# Substitutions in a minibinder against a flavodoxin-like protein

The binder covers a surface made mostly of loops on a flavodoxin-like domain-containing protein from Lactobacillaceae. This surface mixes aromatic and aliphatic side chains with polar and acidic ones.

Target sequence: MNAIVVYATITGNNEAVADIIIDQLKSHDVMVTKSEISQTEVEDLQNQDIAVVVPYTYDNGSLPDEGLDFYDDLEFIDLSGTKYGVAGSGDLFYEDDYCVAVDKFDTALSNAKANKAAQNVKINLIPDKTDEAQLKKFVNDLLA

Starting binder, 79 residues: MPEISKAYVAELIDKWDVEDAVLLEVEDPSDPDAELYTVAYVLSDGSEIPNQFVTDDLDEAEERLENYRARIAEVKAAR

Structure prediction before any mutation:
């Protein structure tokens, strides 16, 4: 079983989220590729059993700029063989725009026919112990 | 420029025991010459929790830092 974890981070919080997910997947003997979103092509997801996307949300609910090509290219790929989940750290300071990139990538992956296997996880800033437990459940759902 | 609310700061102090805020320089992975800034909360153990906010405008970052520090001081003084 193989997985890819595609992340975008600017201040480090989303890399921390990605690393927790990766460690949980590896603890279940999953082969994991960690990939920064600007260096990832949507075709990299087609050969995976599991794809996880971990994006930050920028001002006004904007996607990471370095992830825009990847996001747009999801319109043109068929991921029907791949299970997916989306997690991300945002900032509750942004209120209604909190973790909107998580929702946007969820929609894009669903439209690419990937199979949603876990509920979205939204985290405020650095993950705490409650967030780690939620990410453990998220990985268990991906593996179910 | 939106200001951080006292209610949100109170939640952060309760959750992480925030004592202060500082300015951090942030690296842009796609442009190593970029000068980017954020604000981080400083916890009582000295550790830092960066915001998701980032700007190339140092004056904007400093203004946000002053706002964060003022709100932290106000909430702690009321306790």
């Amino acid at each position: 079983m193989n997985a890819i974890v595609v992340y975008a981070t600017i201040t480090g919080n989303n890399e921390a989220v990605a690393d927790i997910i990766i460690d949980q997947l590896k603890s279940h003997d999953v082969m994991v590729t960690k990939s920064e979103i600007s260096q990832t092509e949507v075709e990299d997801l087609q050969n995976q059993d599991i794809a996880v996307v971990v994006p930050y949300t920028y001002d006004n609910g904007s996607l990471p700029d370095e992830g825009l090509d990847f996001y747009d290219d999801l319109e043109f790929i068929d991921l029907s063989g791949t299970k997916y989940g989306v997690a991300g750290s945002g900032d509750l300071f942004y209120e209604d725009d909190y973790c909107v990139a998580v929702d946007k990538f969820d929609t894009a992956l669903s439209n690419a026919k990937a199979n949603k296997a876990a509920q979205n996880v939204k985290i405020n800033l650095i993950p705490d112990k409650t967030d780690e437990a939620q990410l453990k459940k998220f990985v268990n759902d991906l593996l179910a | 420029m939106p200001e951080i609310s006292k209610a949100y700061v109170a939640e952060l102090i309760d959750k992480w025991d925030v004592e202060d805020a500082v300015l951090l320089e942030v690296e842009d992975p796609s442009d190593p010459d970029a000068e980017l800034y954020t604000v981080a909360y400083v916890l009582s153990d000295g550790s830092e929790i960066p915001n998701q906010f980032v700007t190339d405008d140092l004056d904007e970052a400093e203004e946000r830092l002053e706002n964060y520090r003022a709100r932290i001081a106000e909430v702690k003084a009321a306790r």

All structures and effects reported here are computed, not measured. Each mutant is compared with its parent, the best design up to that point.

## W16L and P50L

The W16L/P50L variant is predicted to lose much of its affinity. In the parent, W16 in the first helix lies against target L125 and I126, while P50 in the third strand rests on target T11 and forms a backbone hydrogen bond to N13. The mutant cannot be placed reliably. A smaller hydrophobic surface or a less rigid backbone could be responsible.

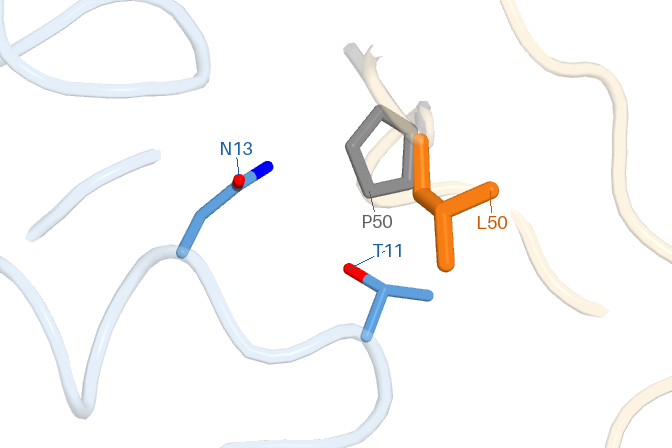
Binder substitution P50L near target T11 and N13, with the old side chain gray, the new one orange and target residues blue. The close-ups each come from a single predicted structure, whose polar contacts are dashed; a bond that most other predictions lack is treated as absent in the text.

## Q52Y

For Q52Y, predicted binding to the target is lower. The binder's loop residue Q52 hydrogen bonds to target T11 and S89 and contacts N13, G90 and D91. With tyrosine in this parent, the binding position is uncertain, so no contacts explain the result.

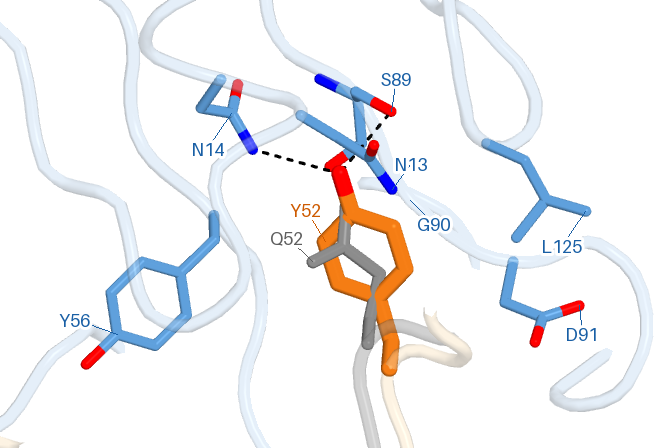
Binder substitution Q52Y with target N13, Y56, S89, G90 and D91.

## P29R and F53L

Per the model, binding after P29R and F53L moves downward. Both binder positions are in loops. P29 only grazes target I10, whereas R29 forms salt bridges with target E15 and E36. F53 brushes target T11 and Y94, and L53 settles against Y94. These apparently favorable contacts do not account for the decline.

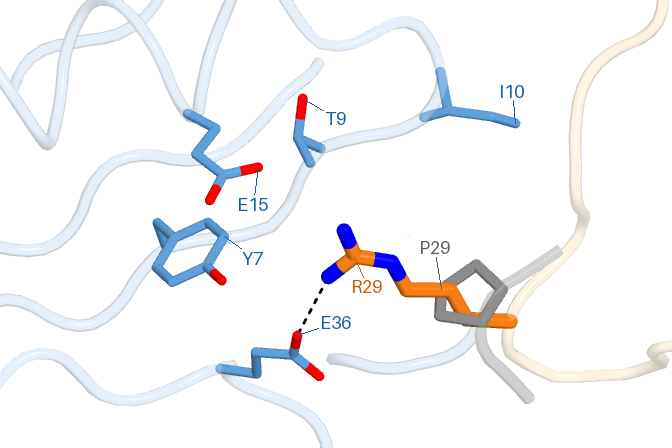
Binder substitution P29R with target I10, E15 and E36.

## E3Q and F53L

The E3Q/F53L variant loses predicted affinity. Binder position 3, in the N-terminal loop, only skims target F93 with either side chain. L53 now meets target D59 and Y94, and binder P29 gains contact with target I10 and E66. F53L is shared with the previous mutant, which casts suspicion on it without isolating it.

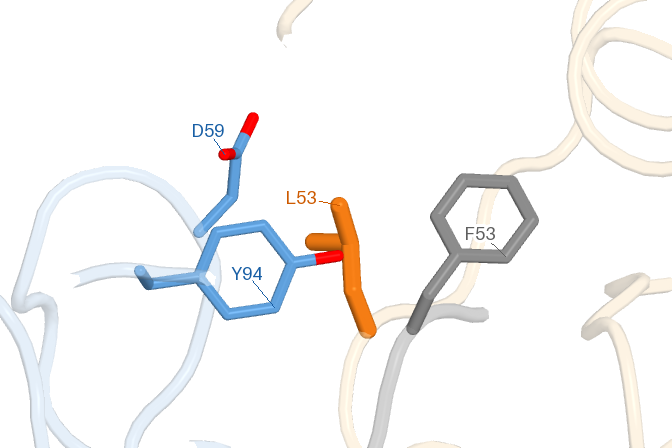
Binder substitution F53L with target D59 and Y94.

## Q52R and Y68L

For Q52R with Y68L, modelled binding is lower. R52 gives up the glutamine's hydrogen bonds to target T11 and S89, instead bonding to the T57 backbone and lying against T57, Y58, D91 and Y94. In the binder's second helix, Y68L removes a faint contact with target F93. Binder P29 again reaches target I10 and E66. The new contacts may not repay the loss around S89.

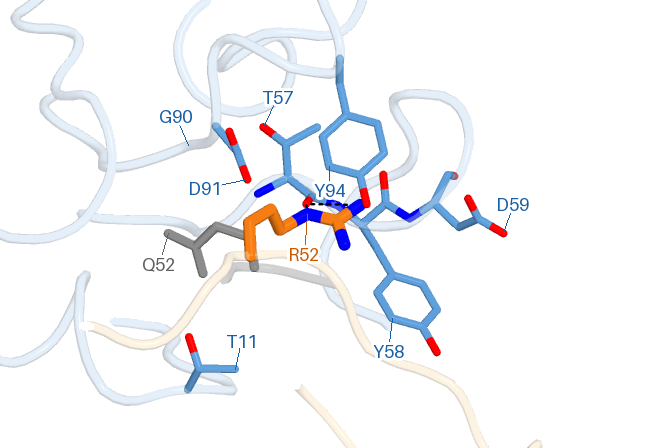
Binder substitution Q52R with target T57, Y58, D91 and Y94.

## L12F and I49Q

Predicted binding after L12F and I49Q moves sharply downward. L12, in the binder's first helix, has little contact beyond a touch on target N124, but I49 in the third strand sits against target L125 and I126. No dependable complex emerges. A polar amide plausibly suits that hydrophobic patch poorly, although the bulkier F12 may contribute.

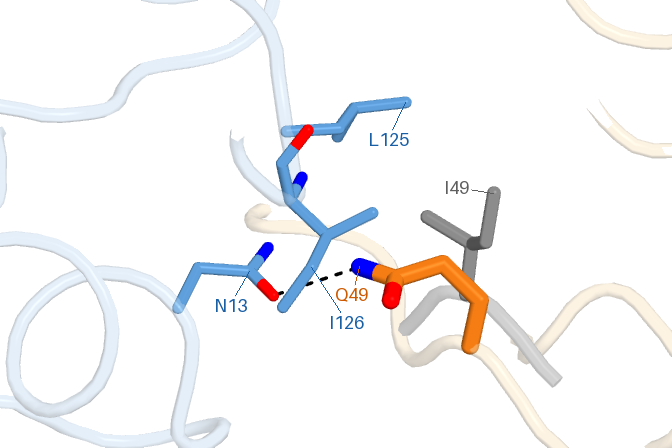
Binder substitution I49Q with target N13, L125 and I126.

## Q52T

The Q52T variant is expected to lose affinity, and its placement on the target is unresolved. Threonine is polar but short and branched, so it probably cannot span the gap to target T11 and S89 as the binder's glutamine does.

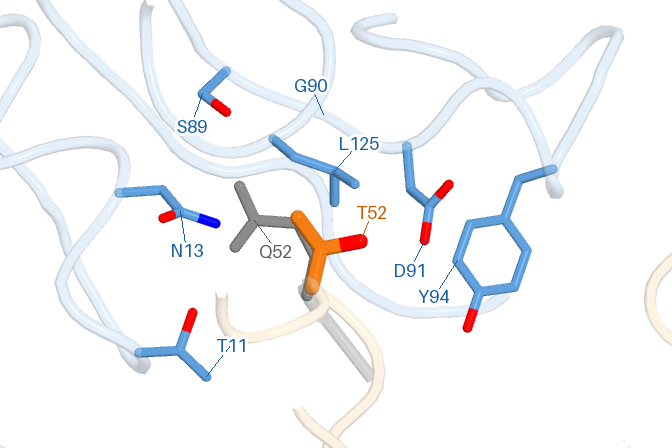
Binder substitution Q52T with target T11, N13, S89, G90 and D91.

## W16M and Q52P

For W16M with Q52P, computed binding is much lower, with no trustworthy binding position. Methionine offers target L125 and I126 less surface than tryptophan. Proline removes the side-chain hydrogen bonds of binder position 52 and constrains its loop. Either change could explain the loss.

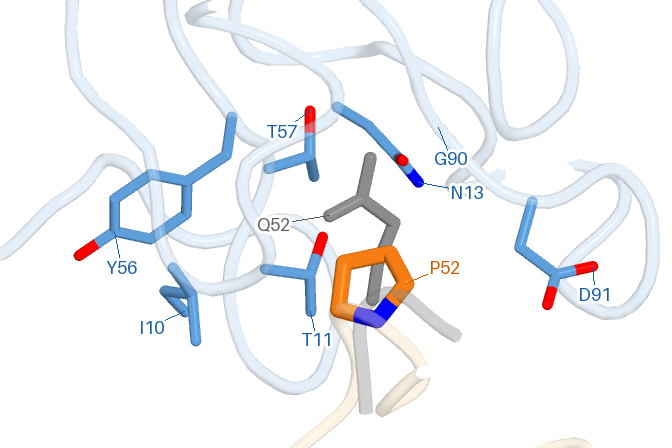
Binder substitution Q52P with target T11, N13, G90 and D91.

## T38E

Per the model, binding after T38E moves downward. This residue in the binder's second strand contacts target T11 both before and after. Elsewhere, binder Y41 gains a hydrogen bond to target D91, but Q52 loses those to target T11 and S89. The longer, charged side chain may disturb the neighboring polar network.

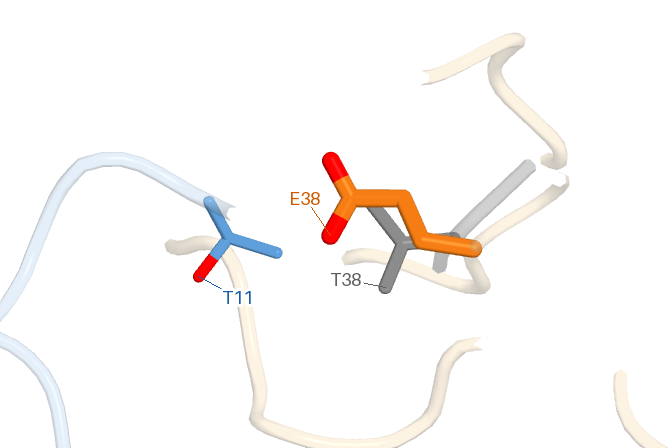
Binder substitution T38E with target T11.

## L12R and R64Y

The L12R/R64Y variant suffers a large predicted loss of affinity. Binder L12 and R64, in the first and second helices, make only marginal contact with target N124 and F93, respectively. The mutant has no well-defined binding position. Such light contacts explain little, and an effect on the binder's own fold is possible.

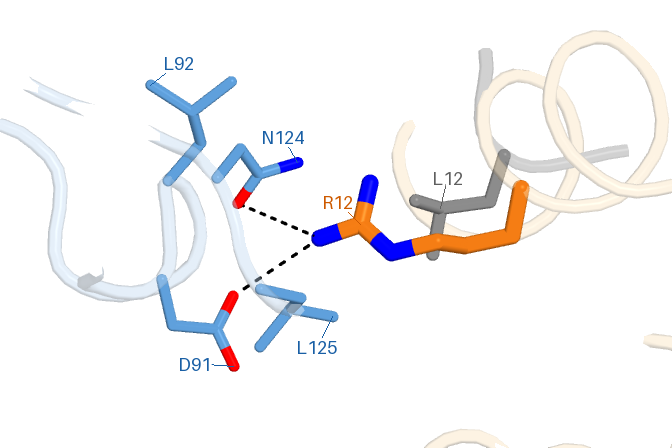
Binder substitution L12R with target D91, L92, N124 and L125.

## Y8Q and N51S

For Y8Q with N51S, predicted binding is higher. Y8, in the binder's first helix, hydrogen bonds to target D91 and N124 and covers L92 and F93, whereas Q8 only bonds to the L92 backbone. In the loop, S51 keeps the backbone hydrogen bond that N51 makes to target T11. Binder Q52 loses its bond to the target S89 side chain. The thinner contacts do not explain the gain, and neither substitution is isolated. Both carry forward in the new parent.

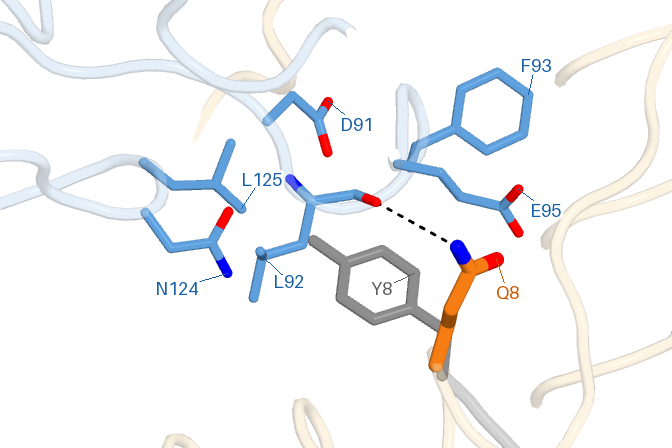
Binder substitution Y8Q with target D91, L92, F93 and N124.

## I4T and E11T

Modelled binding after I4T and E11T moves steeply downward. I4, in the binder's N-terminal loop, rests against target F93, and binder E11 in the first helix is only loosely in touch with target L92. The mutant's position is uncertain. Threonine may shield the F93 ring less well at position 4, or destabilize the helix at position 11.

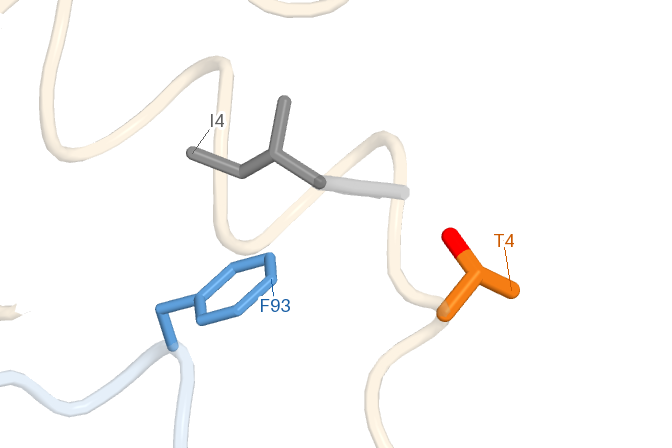
Binder substitution I4T, laid onto the parent's pose, with target F93.

## Q52Y with Q8 and S51

On this parent, the Q52Y variant gains a great deal of predicted affinity. The glutamine hydrogen bonds to target T11 and the S89 backbone and contacts G90 and D91. Tyrosine keeps the G90 and D91 contacts, including a backbone hydrogen bond to D91, and extends to target N13, Y56, Y58 and L125. It also hydrogen bonds to S89 and pairs backbone to backbone with D59.

Nearby, binder V54 gains a backbone hydrogen bond to target D59, while binder T38 and S51 lose their hold on target T11. Binder Q8 shifts from the target L92 backbone to F93. The ring appears to fill a pocket between the target's loops while its hydroxyl supplies a polar anchor. Because the same substitution lowered predicted binding earlier, its benefit seems to depend on Y8Q, N51S or both. Y52 carries forward.

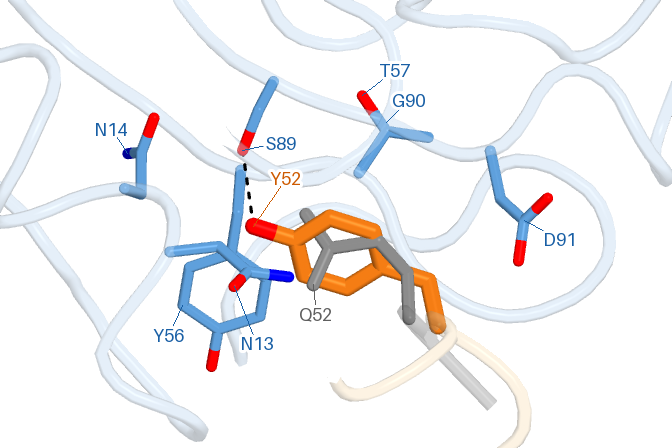
Binder substitution Q52Y with target N13, Y56, S89, G90 and D91.

## Q8F and L36W

For Q8F with L36W, computed binding is much lower. Binder F8 adds target L92 to the F93 contact made by Q8. In the binder's second strand, L36 lightly touches target I10, but W36 has no persistent target contact. The contacts leave so large a loss unexplained, though the tryptophan's bulk may be hard to accommodate.

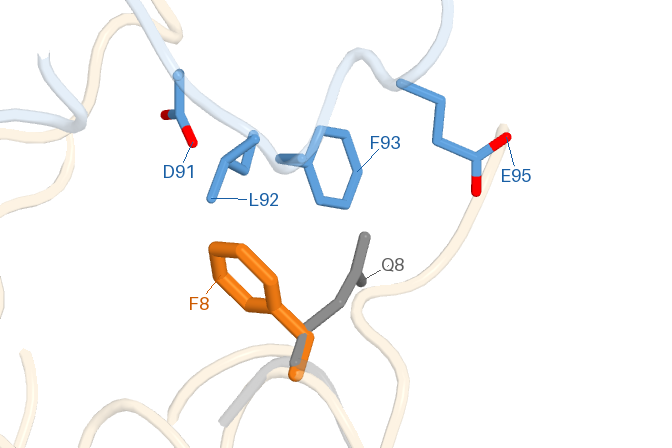
Binder substitution Q8F with target D91, L92 and F93.

## V54W

Per the model, binding after V54W moves downward. Both side chains at this binder loop position contact target I10 and Y58. Tryptophan adds T11 and Y56, but the backbone hydrogen bond to D59 disappears, while binder Y52 gains one to target Y94. The larger residue probably shifts a loop that fits better with valine.

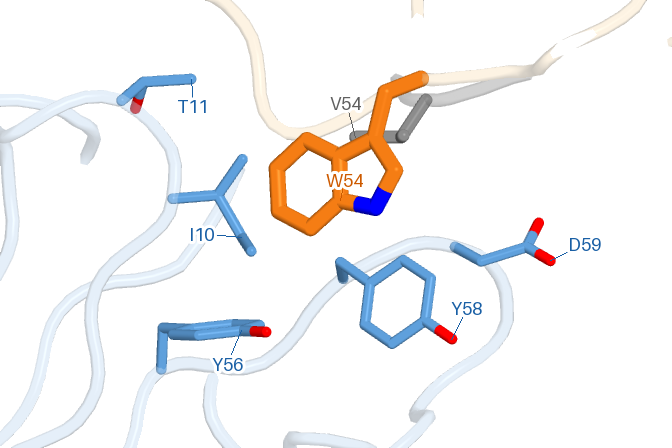
Binder substitution V54W with target I10, T11, Y56, Y58 and D59.

## E3R and F53L

The E3R/F53L variant loses modelled affinity. Binder position 3 remains at the fringe of target F93. L53 lies against target F93 and Y94, where F53 only brushes D59, D91 and Y94. Binder P2 gains contact with target F93, but R64 loses it, and V54 loses its backbone bond to target D59. Every mutant containing F53L has declined, suggesting that phenylalanine supports the loop, although it is never changed alone.

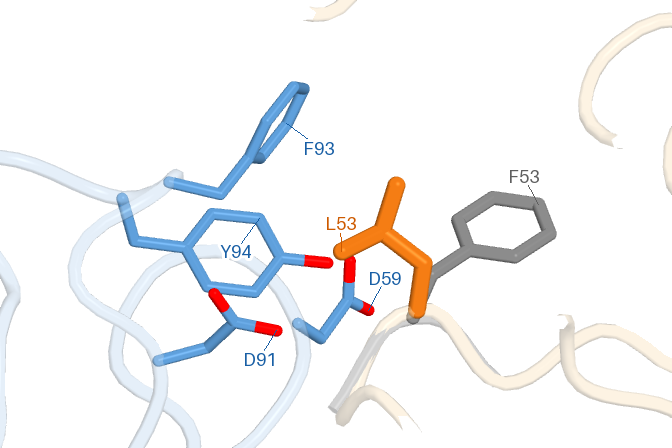
Binder substitution F53L with target D59, D91, F93 and Y94.

## P2Q and Q8Y

For P2Q with Q8Y, predicted binding is higher. In the binder's N-terminal loop, Q2 lies against target F93, which P2 only grazes. Restoring Y8 recovers hydrogen bonds to target D91 and N124 and adds L92 to the F93 contact. Either substitution may contribute, and both carry forward. Y52 now coexists with Y8, which points to N51S as the change that accommodates it.

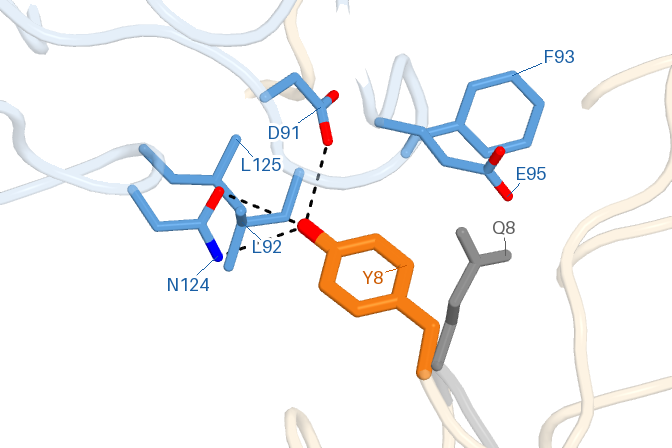
Binder substitution Q8Y with target D91, L92, F93 and N124.

## Q2F and Y8N

Computed binding after Q2F and Y8N moves far downward. Binder F2 maintains the contact with target F93. N8, however, loses the hydrogen bonds to target D91 and N124 and scarcely reaches L92 and F93. Binder S30 also loses a hydrogen bond to the target E66 backbone. Asparagine's short reach is a likely cause, though F2 is not excluded.

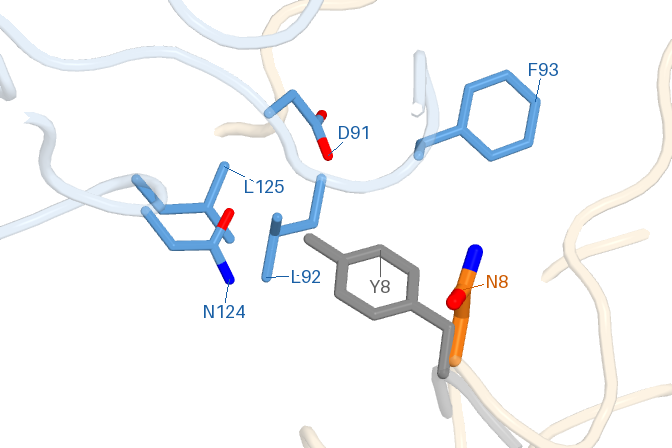
Binder substitution Y8N with target D91, L92, F93 and N124.

## S51L

The S51L variant is predicted to lose much of its affinity. Serine and leucine at this binder loop position both make only glancing contact with target T11, D91 and L125. Binder Y52 gains a hydrogen bond to the target N14 backbone and R64 gains one to target Y94, but binder P29 and S30 lose their contacts with target I10 and E66. Leucine may alter the loop and tilt the binder, consistent with a preference for a small residue beside Y52.

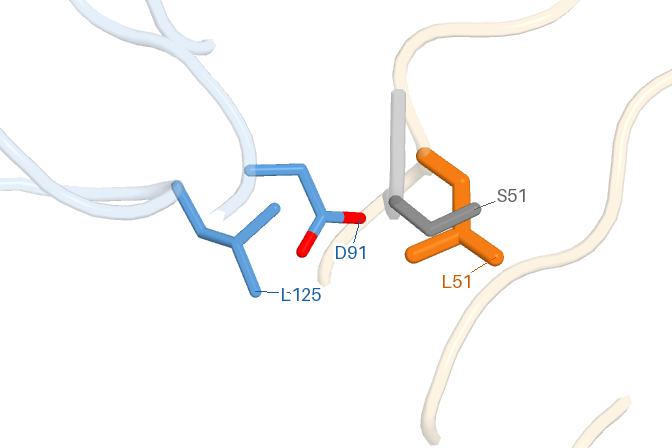
Binder substitution S51L with target D91 and L125.

## What the predictions favor

The best design is the P2Q/Q8Y mutant, which differs from the start by P2Q, N51S and Q52Y. Its interface is modelled with confidence, and its predicted binding is far stronger than that of the starting binder.

Final binder sequence: MQEISKAYVAELIDKWDVEDAVLLEVEDPSDPDAELYTVAYVLSDGSEIPSYFVTDDLDEAEERLENYRARIAEVKAAR

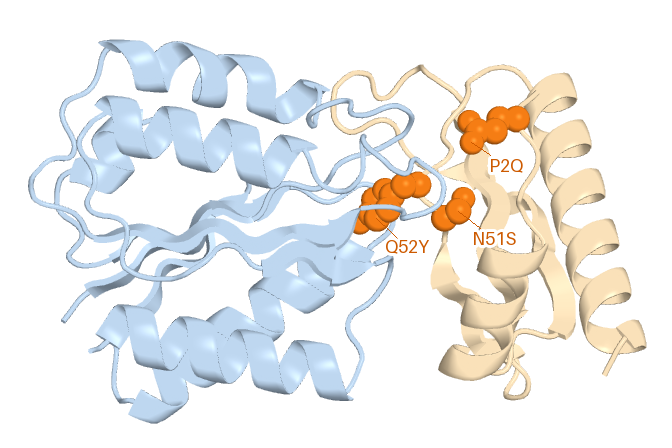
The final complex, with the target pale blue, the binder pale orange and side chains that differ from the start as orange spheres.

The predictions favor a binder centered on Y52, whose ring lies among target Y56, Y58, G90 and L125 and which hydrogen bonds to S89. This tyrosine appears to need suitable neighbors: a small serine at 51, a compact valine at 54 that preserves the backbone bond to target D59, and probably phenylalanine at 53.

Around this center, the favored design covers target L125 and I126 with hydrophobic binder residues W16 and I49, with Y41 also meeting L125. Binder Q2, I4, Y8 and R64 surround target F93, and Y8 offers both a ring and hydrogen bonds to target D91 and N124. Binder P50 holds target T11 and N13, K15 pairs with target D128, and P29 and S30 reach target E66. The evidence for these positions is weaker, since they are changed only in pairs or not at all.

The predictions argue against extra bulk at binder positions 51 and 54, glutamate at 38, and threonine at 52, and more tentatively against smaller or more polar residues at 4, 16 and 49. Added contacts alone are a poor guide when they come at the expense of the loop's existing fit.